The target is an HxlR family transcriptional regulator from Actinomycetes.

Target sequence: MSVRAAQNREPLQTPTVRGRPCAIAAALEIVGDRWSLLIIREVNLGHHRFGEIARNTGAPRDRLAARLKELVAAGVLERTTYQEAPPRCGYYLSEAGRDLIPVLQVLRQWGNRWAVEQPPISMRHRDHELSVGHTCDACGEPVDYAEVSRVRVTDEC

Starting minibinder sequence: MKVTLKLKILGEIVKLELDEENLSVEASKIAEAEYALDDDGDPEYIEIEFKGKSYYILEDEIAQIFASGNEVFAEITEDGKFILYDEN

The two are predicted to dock like this:
Amino acid sequence: MSVRAAQNREPLQTPTVRGRPCAIAAALEIVGDRWSLLIIREVNLGHHRFGEIARNTGAPRDRLAARLKELVAAGVLERTTYQEAPPRCGYYLSEAGRDLIPVLQVLRQWGNRWAVEQPPISMRHRDHELSVGHTCDACGEPVDYAEVSRVRVTDEC
Amino acid sequence: MKVTLKLKILGEIVKLELDEENLSVEASKIAEAEYALDDDGDPEYIEIEFKGKSYYILEDEIAQIFASGNEVFAEITEDGKFILYDEN
């Protein structure tokens, strides 16, 4: 039926989804809280220690501790010991976590346009400001969302 | 916030009184415990000396303790793994 596009991907645990079966709803069960995408942002920026993530996200430490545990359990992050005496651990992106980085860039562009008076940060691509767009991998064309349609491909079990 | 941590090490209970606001810890008579802070003054770990050996609770584990309530039960295994108990 659908192509198994991620032949080398390890699947995450599938969350229970309320309402219409939807991959977006399933993703939000994993990262749809206030903090998860901000945590992923910080880890992507090279901040792997709990204290760094807490300071840079502004998350209350109790909320951050719970969220990190859930993201590790969901397979988005990995908690790794990098020192034994005294022991120290850090948080790192899994393959699934790294696949969320483009989502952060789209969200950042939306936020810059609609949610802030002034963009607080300029993201650079080479020597210009990063501006992301979408192309369809099957045809190579920029996506025209007026031409996007939905087709049900599975029976709900 | 203050928490009483009943921590099992080597089959014995080491009781720790934790104070989040003051970043202080007092251990029962059989052990000694101390916060280690990073250069920014944030907790890096708690070191516990018990029966001549050092044990550690890491900064994210400390946060888990304070998120759990005012009386918390946990264990550090012989290989140094921190295990927080969900219920007594």
């Amino acid at each position: 039926m659908s192509v198994r596009a991620a032949q080398n991907r390890e699947p995450l645990q599938t969350p229970t989804v309320r309402g219409r079966p939807c991959a977006i709803a399933a993703a939000l069960e994993i990262v749809g809280d206030r903090w998860s995408l901000l945590i992923i942002r910080e880890v992507n920026l090279g901040h792997h220690r709990f204290g760094e993530i807490a300071r840079n996200t502004g998350a209350p430490r109790d909320r951050l501790a719970a969220r990190l545990k859930e993201l590790v359990a969901a397979g988005v992050l990995e908690r790794t010991t990098y020192q034994e005496a005294p022991p120290r651990c850090g948080y790192y992106l899994s393959e699934a976590g790294r696949d969320l980085i483009p989502v952060l860039q789209v969200l950042r562009q939306w936020g810059n346009r609609w949610a802030v008076e002034q963009p607080p940060i300029s993201m650079r691509h080479r020597d210009h400001e990063l501006s992301v767009g979408h192309t369809c991998d099957a045809c190579g064309e920029p996506v025209d969302y007026a031409e996007v349609s939905r087709v049900r491909v599975t029976d709900e079990c | 916030m203050k928490v009483t941590l009943k921590l099992k090490i080597l089959g014995e209970i080491v009781k720790l009184e934790l104070d989040e606001e003051n970043l202080s810890v007092e251990a029962s008579k059989i052990a000694e415990a101390e916060y280690a802070l990073d250069d920014d003054g944030d907790p890096e770990y708690i070191e516990i000396e018990f029966k001549g050996k050092s044990y550690y609770i890491l900064e994210d584990e400390i946060a888990q303790i304070f998120a759990s309530g005012n009386e918390v039960f946990a264990e550090i295994t012989e290989d140094g793994k921190f295990i927080l108990y969900d219920e007594n």

All structures and binding outcomes described here are computed predictions, not experimental measurements.

## Step 1: Y56→F/E59→Q

The binder bearing Y56→F/E59→Q is predicted to stick to the target less well than the baseline, which here is the starting design. On a binder strand, F56 rests against target P87 as the tyrosine does. In the binder's helix, Q59 keeps the glutamate's contact with target F50 and its hydrogen bond to the backbone of target G51.

The unchanged contacts do not explain the loss. The missing hydroxyl or the missing negative charge could be responsible, and neither replacement is kept.

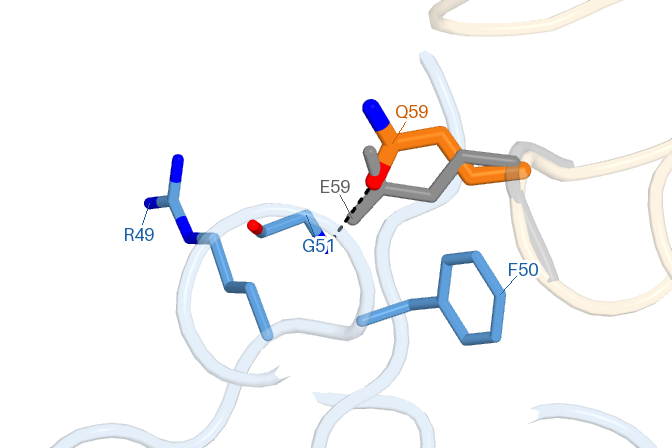
Binder replacement E59→Q beside target R49, F50 and G51, with the old side chain in gray, the new one in orange and target residues in blue. Each close-up shows one of several predicted models, with close polar atoms joined by dashes; the text goes by what most predictions agree on, which may be fewer bonds.

## Step 2: Y56→L/E59→I

With Y56→L/E59→I, the binder is expected to bind the target far less avidly. The baseline sets Y56 against target P87 and E59 against target F50 and G51, but the variant cannot be placed reliably enough to read its contacts. Leucine gives up an aromatic face suited to proline, while isoleucine removes a charge and cannot make a side-chain hydrogen bond. Either might matter, and both are dropped.

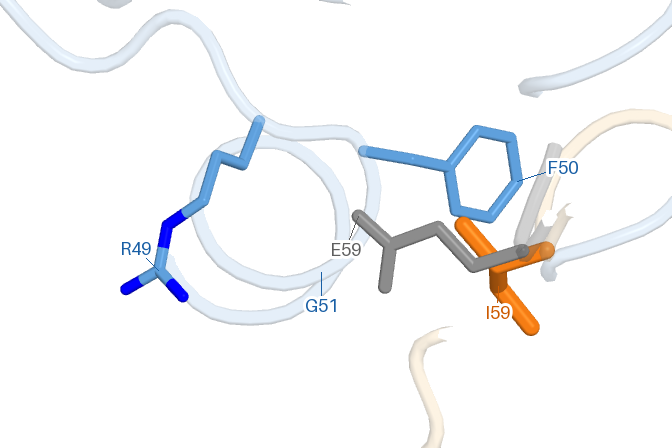
Binder replacement E59→I, shown with target R49, F50 and G51.

## Step 3: E59→L

Next to the baseline, the E59→L variant is predicted to bind the target worse. Its position on the target is also uncertain, so nothing can be said about what takes the place of the glutamate's contacts with target F50 and G51. Since this replacement comes alone, it suggests that a hydrophobic side chain is a poor substitute at binder position 59, despite the aromatic neighbor. E59 stays in the baseline.

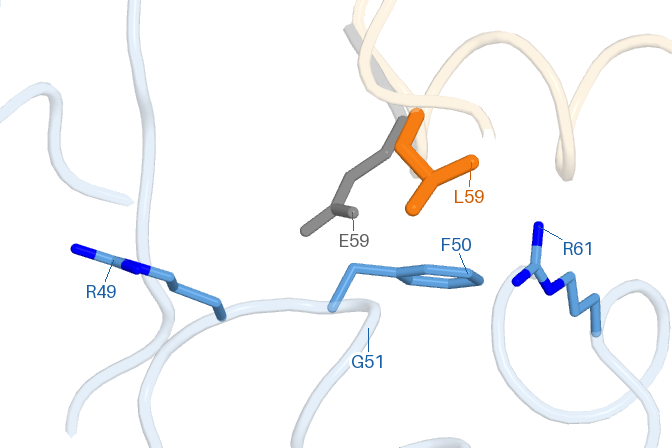
Binder replacement E59→L near target R49, F50, G51 and R61.

## Step 4: P43→D

In the P43→D variant, the modelled association with the target is about as strong as in the baseline. The binder's loop proline only grazes target R61, whereas the aspartate forms a salt bridge with target R49 and a hydrogen bond to the target's G51 backbone.

Nearby, binder D40 switches its salt bridge from target R55 to R49, and binder D42 comes close to the similarly charged target E52. These shifts may cancel the benefit of the new contacts. The replacement is not kept.

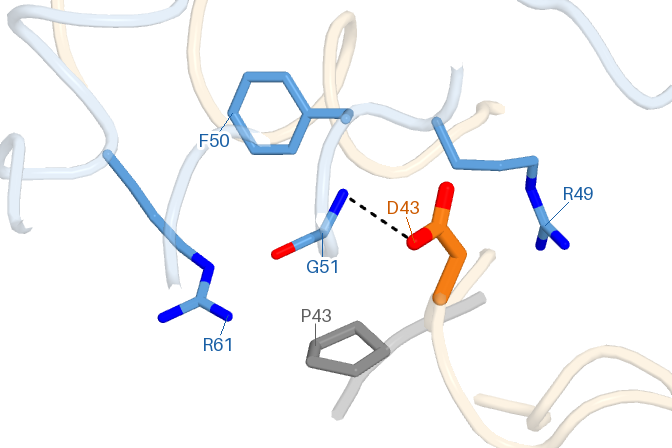
Binder replacement P43→D among target R49, F50, G51 and R61.

## Step 5: E44→D/Q64→L

Variant E44→D/Q64→L brings a predicted gain in affinity. At binder strand position 44, the shorter acid preserves the salt bridge with target R88. In the binder's helix, Q64 hardly reaches target A65, but L64 lies against both A65 and K69 of the target.

A leucine suits the alanine methyl group and the hydrocarbon stem of the lysine. That makes it a plausible source of the gain, although its effect is not separated from that of D44. Both replacements enter the baseline.

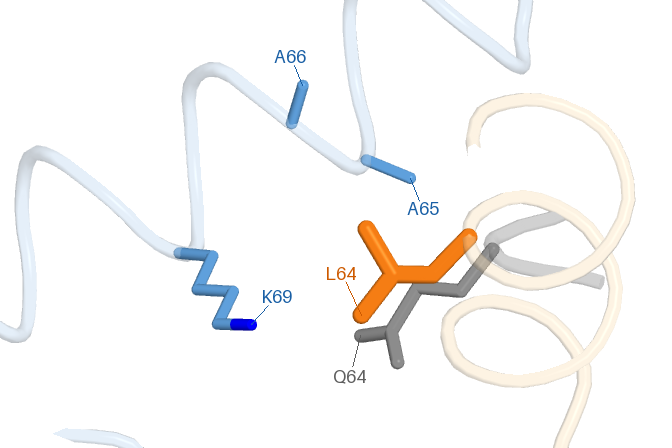
Binder replacement Q64→L facing target A65, A66 and K69.

## Step 6: D40→E/D60→Q

The binder bearing D40→E/D60→Q is predicted to hold the target far more weakly than the baseline. In the binder's loop, E40 still touches target R55 but lacks the aspartate's salt bridge. In the helix, D60 sits against target F50 and Y91, pairs its charge with target R79 and hydrogen-bonds to Y91. Q60 merely touches F50 and R79.

The lost polar interactions probably account for the drop, but the cost cannot be divided between the two positions. The baseline is unchanged.

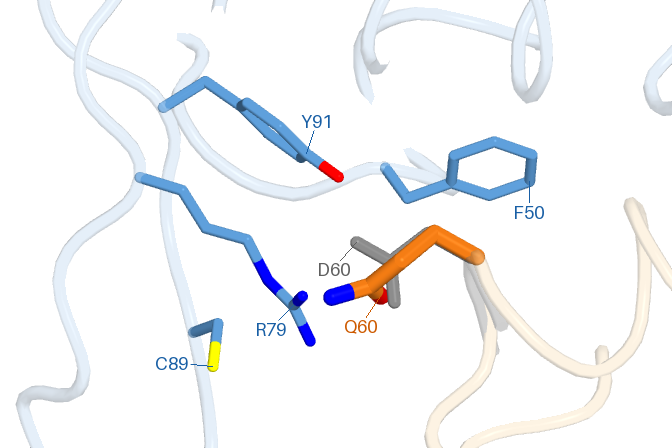
Binder replacement D60→Q with target F50, R79, C89 and Y91.

## Step 7: D60→E

With D60→E, the binder is expected to bind much less avidly. The glutamate retains the contact with target F50, the salt bridge to target R79 and the hydrogen bond to target Y91, but no longer nestles against Y91. Binder A63 also loses target F50, while binder L64 picks up target A66.

These changes look modest for so large a loss. One inference is that the site needs the aspartate's length as well as its charge, and that an extra methylene disturbs how the helix sits. D60 is retained.

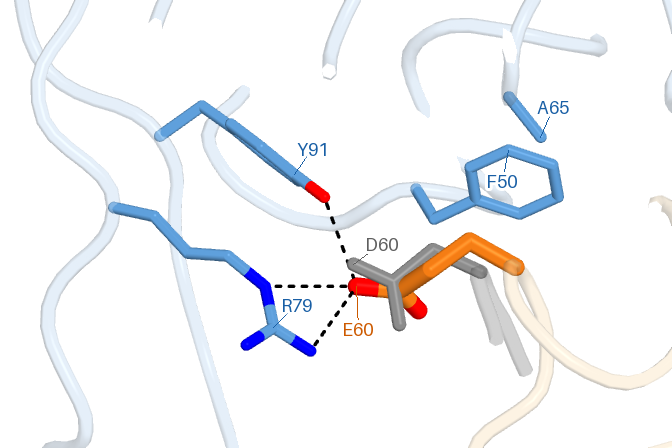
Binder replacement D60→E amid target F50, A65, R79 and Y91.

## Step 8: E59→D

Compared with the baseline, the E59→D variant is predicted to bind the target better. The aspartate stays against target F50 but gives up the hydrogen bond to the target's G51 backbone, so that bond appears dispensable.

No new contact explains the gain. Given the earlier glutamine, isoleucine and leucine variants, a reasonable reading is that this position favors negative charge near an arginine-rich surface, best carried on a short, less flexible side chain. D59 joins the baseline.

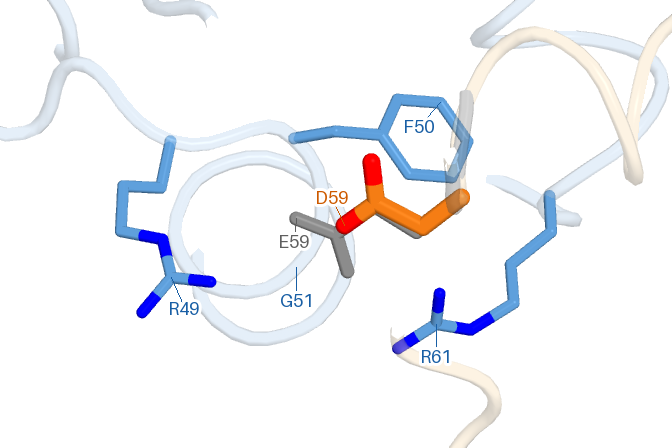
Binder replacement E59→D alongside target R49, F50, G51 and R61.

## Step 9: L58→I/A67→G

In the L58→I/A67→G variant, the computed hold on the target is stronger than in the baseline. Binder I58 covers target P87 and C89 just as the leucine does. In the binder's helix, A67 rests on target D62, which G67 only brushes.

The contacts offer no clear reason for the improvement. Isoleucine's branching may suit the strand, or removing a methyl group may ease crowding beside the target's aspartate. Both replacements are carried forward, with the credit unresolved.

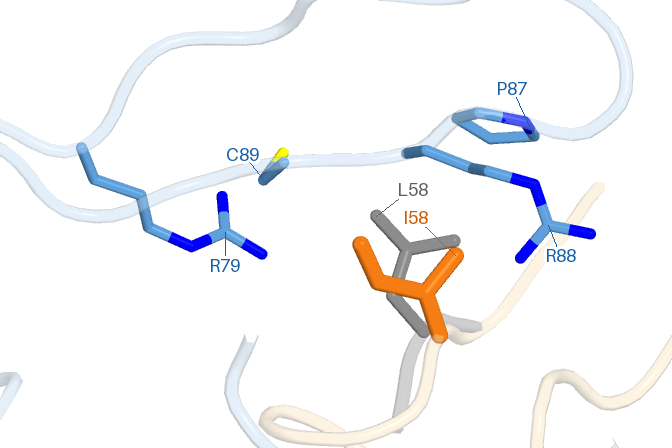
Binder replacement L58→I next to target R79, P87, R88 and C89.

## Step 10: D60→L

Variant D60→L shows a large loss in predicted affinity. The leucine keeps target F50 and reaches target A65, L68 and K69, but abandons the aspartate's interactions with target R79 and Y91. Binder E61 also loses its salt bridge to R79, and binder I58 leaves target C89.

Elsewhere, binder D38 gains a salt bridge with target R49 and binder D40 gains a contact with target R55. Neither these nor the new nonpolar contacts appear to make up for the polar network around R79. The baseline keeps D60.

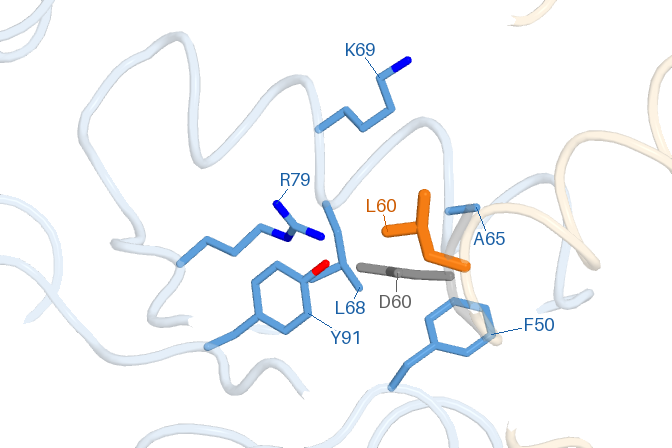
Binder replacement D60→L with target F50, A65, L68, K69, R79 and Y91.

## Step 11: L64→E

The binder bearing L64→E is predicted to stick to the target less well than the baseline. L64 spans target A65, A66 and K69, while the glutamate touches only K69, forming a salt bridge with it. Covering the alanines seems to be worth more than pairing with the lysine, perhaps because water competes for such charged groups. L64 stays.

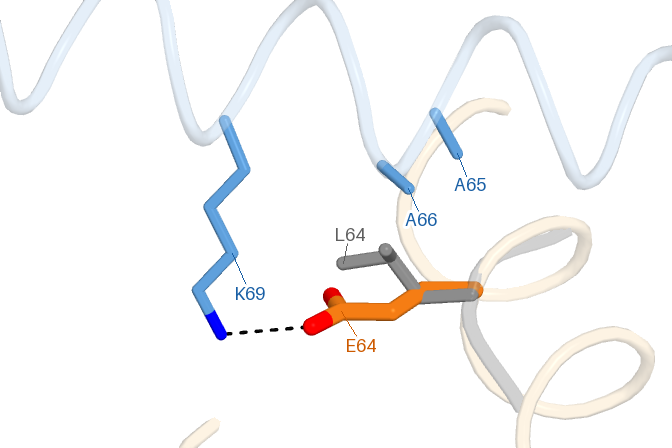
Binder replacement L64→E opposite target A65, A66 and K69.

## Step 12: D42→W/D60→P

With D42→W/D60→P, the binder is expected to bind far less avidly. In the binder's loop, W42 lies against target R55 and R61 but forfeits the aspartate's salt bridge to R61. P60 touches only target F50, losing R79 and Y91. Binder D59 gains a salt bridge to target R61.

The result resembles that of every other variant lacking D60, which makes the proline a likely cause, though the tryptophan may contribute. Neither is kept.

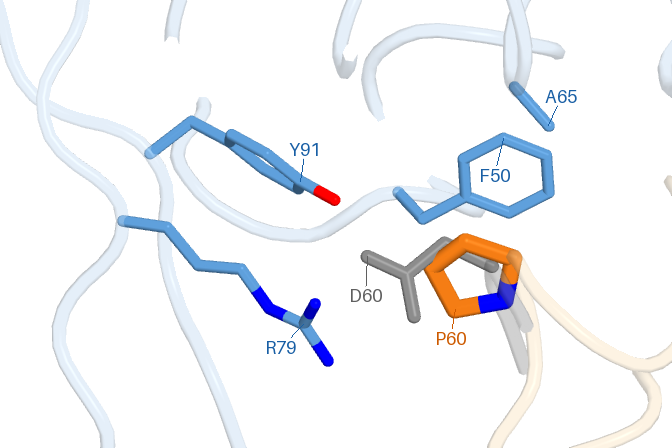
Binder replacement D60→P near target F50, A65, R79 and Y91.

## Step 13: D42→F/I58→L

Next to the baseline, the D42→F/I58→L variant is predicted to bind about equally well. Binder F42 remains against target R61 without the salt bridge, and binder L58 contacts target P87 and C89 as the isoleucine does. Binder D44 adds a salt bridge to target R49.

An aromatic ring may be an adequate partner for the arginine, and leucine may be nearly equivalent to isoleucine here, although opposing effects could also be cancelling. The baseline keeps D42 and I58.

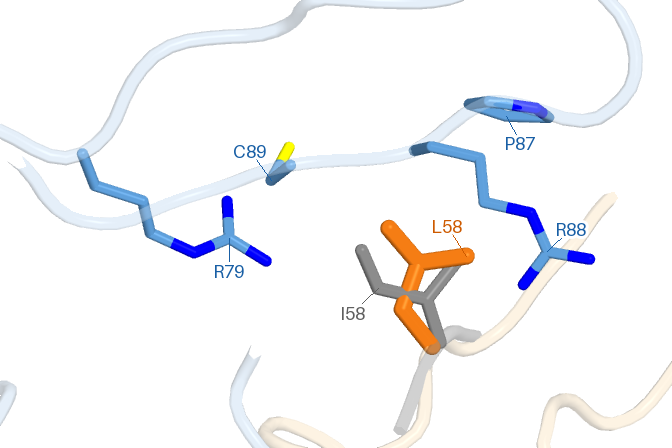
Binder replacement I58→L beside target R79, P87, R88 and C89.

## Step 14: I58→V/L64→I

In the I58→V/L64→I variant, the modelled association is weaker than in the baseline. The smaller V58 keeps target P87 but loses C89, and I64 keeps target A65 but loses A66 and K69. Binder D44 again gains a salt bridge to target R49.

Reduced nonpolar coverage is a plausible explanation, though either position could bear most of the cost. Both replacements are dropped.

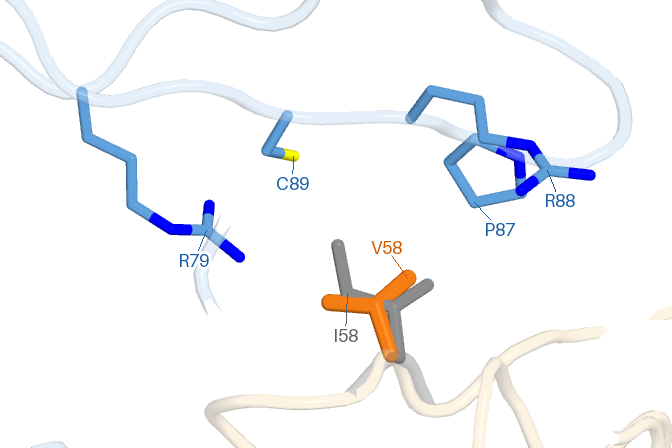
Binder replacement I58→V with target R79, P87, R88 and C89.

## Step 15: K15→I

Variant K15→I shows essentially no change in predicted affinity. Neither side chain at this binder strand position makes a consistent contact with the target, which fits the neutral result. K15 is retained.

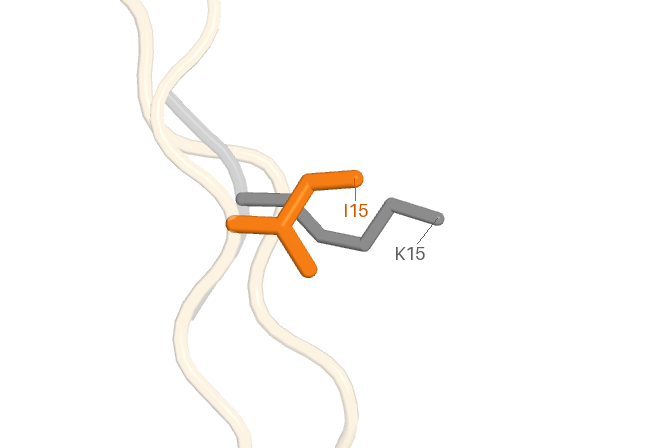
Binder replacement K15→I, with no target residue close enough to be drawn.

## The resulting design

The best design overall is the baseline set in step 9, carrying E44→D/L58→I/E59→D/Q64→L/A67→G. It is predicted to bind far better than the starting design, and its interface is modelled with confidence.

Final minibinder sequence: MKVTLKLKILGEIVKLELDEENLSVEASKIAEAEYALDDDGDPDYIEIEFKGKSYYIIDDEIALIFGSGNEVFAEITEDGKFILYDEN

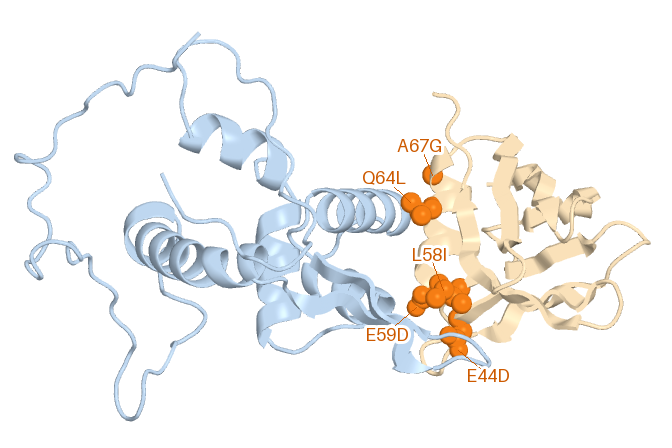
The final complex, with the target in pale blue, the binder in pale orange and side chains that differ from the start as orange spheres.

## What the target wants from a binder

The predictions most strongly favor aspartate at binder position 60, set against target F50 and bonded to target R79 and Y91. Every variant without it fares far worse, even the one with glutamate. They also favor a short acid at binder position 59, beside F50, over a longer or hydrophobic side chain.

Nonpolar contacts flank these acids. The models favor leucine at binder position 64, across target A65, A66 and K69, and isoleucine or possibly leucine at 58, against target P87 and C89. Binder Y45 and Y56 cover the target's P86–P87 loop, and binder A63 meets target F50 and R61. Y45 and A63 are never varied, and the evidence for Y56 and G67 comes only from paired replacements.

Binder D40, D42, D44 and E61 pair with target R55, R61, R88 and R79 respectively, although position 42 appears to tolerate phenylalanine. Additional salt bridges do not reliably help. The predictions argue against replacing D60, making position 59 hydrophobic, trading L64 for a charge, or reducing nonpolar coverage at 58 and 64 together.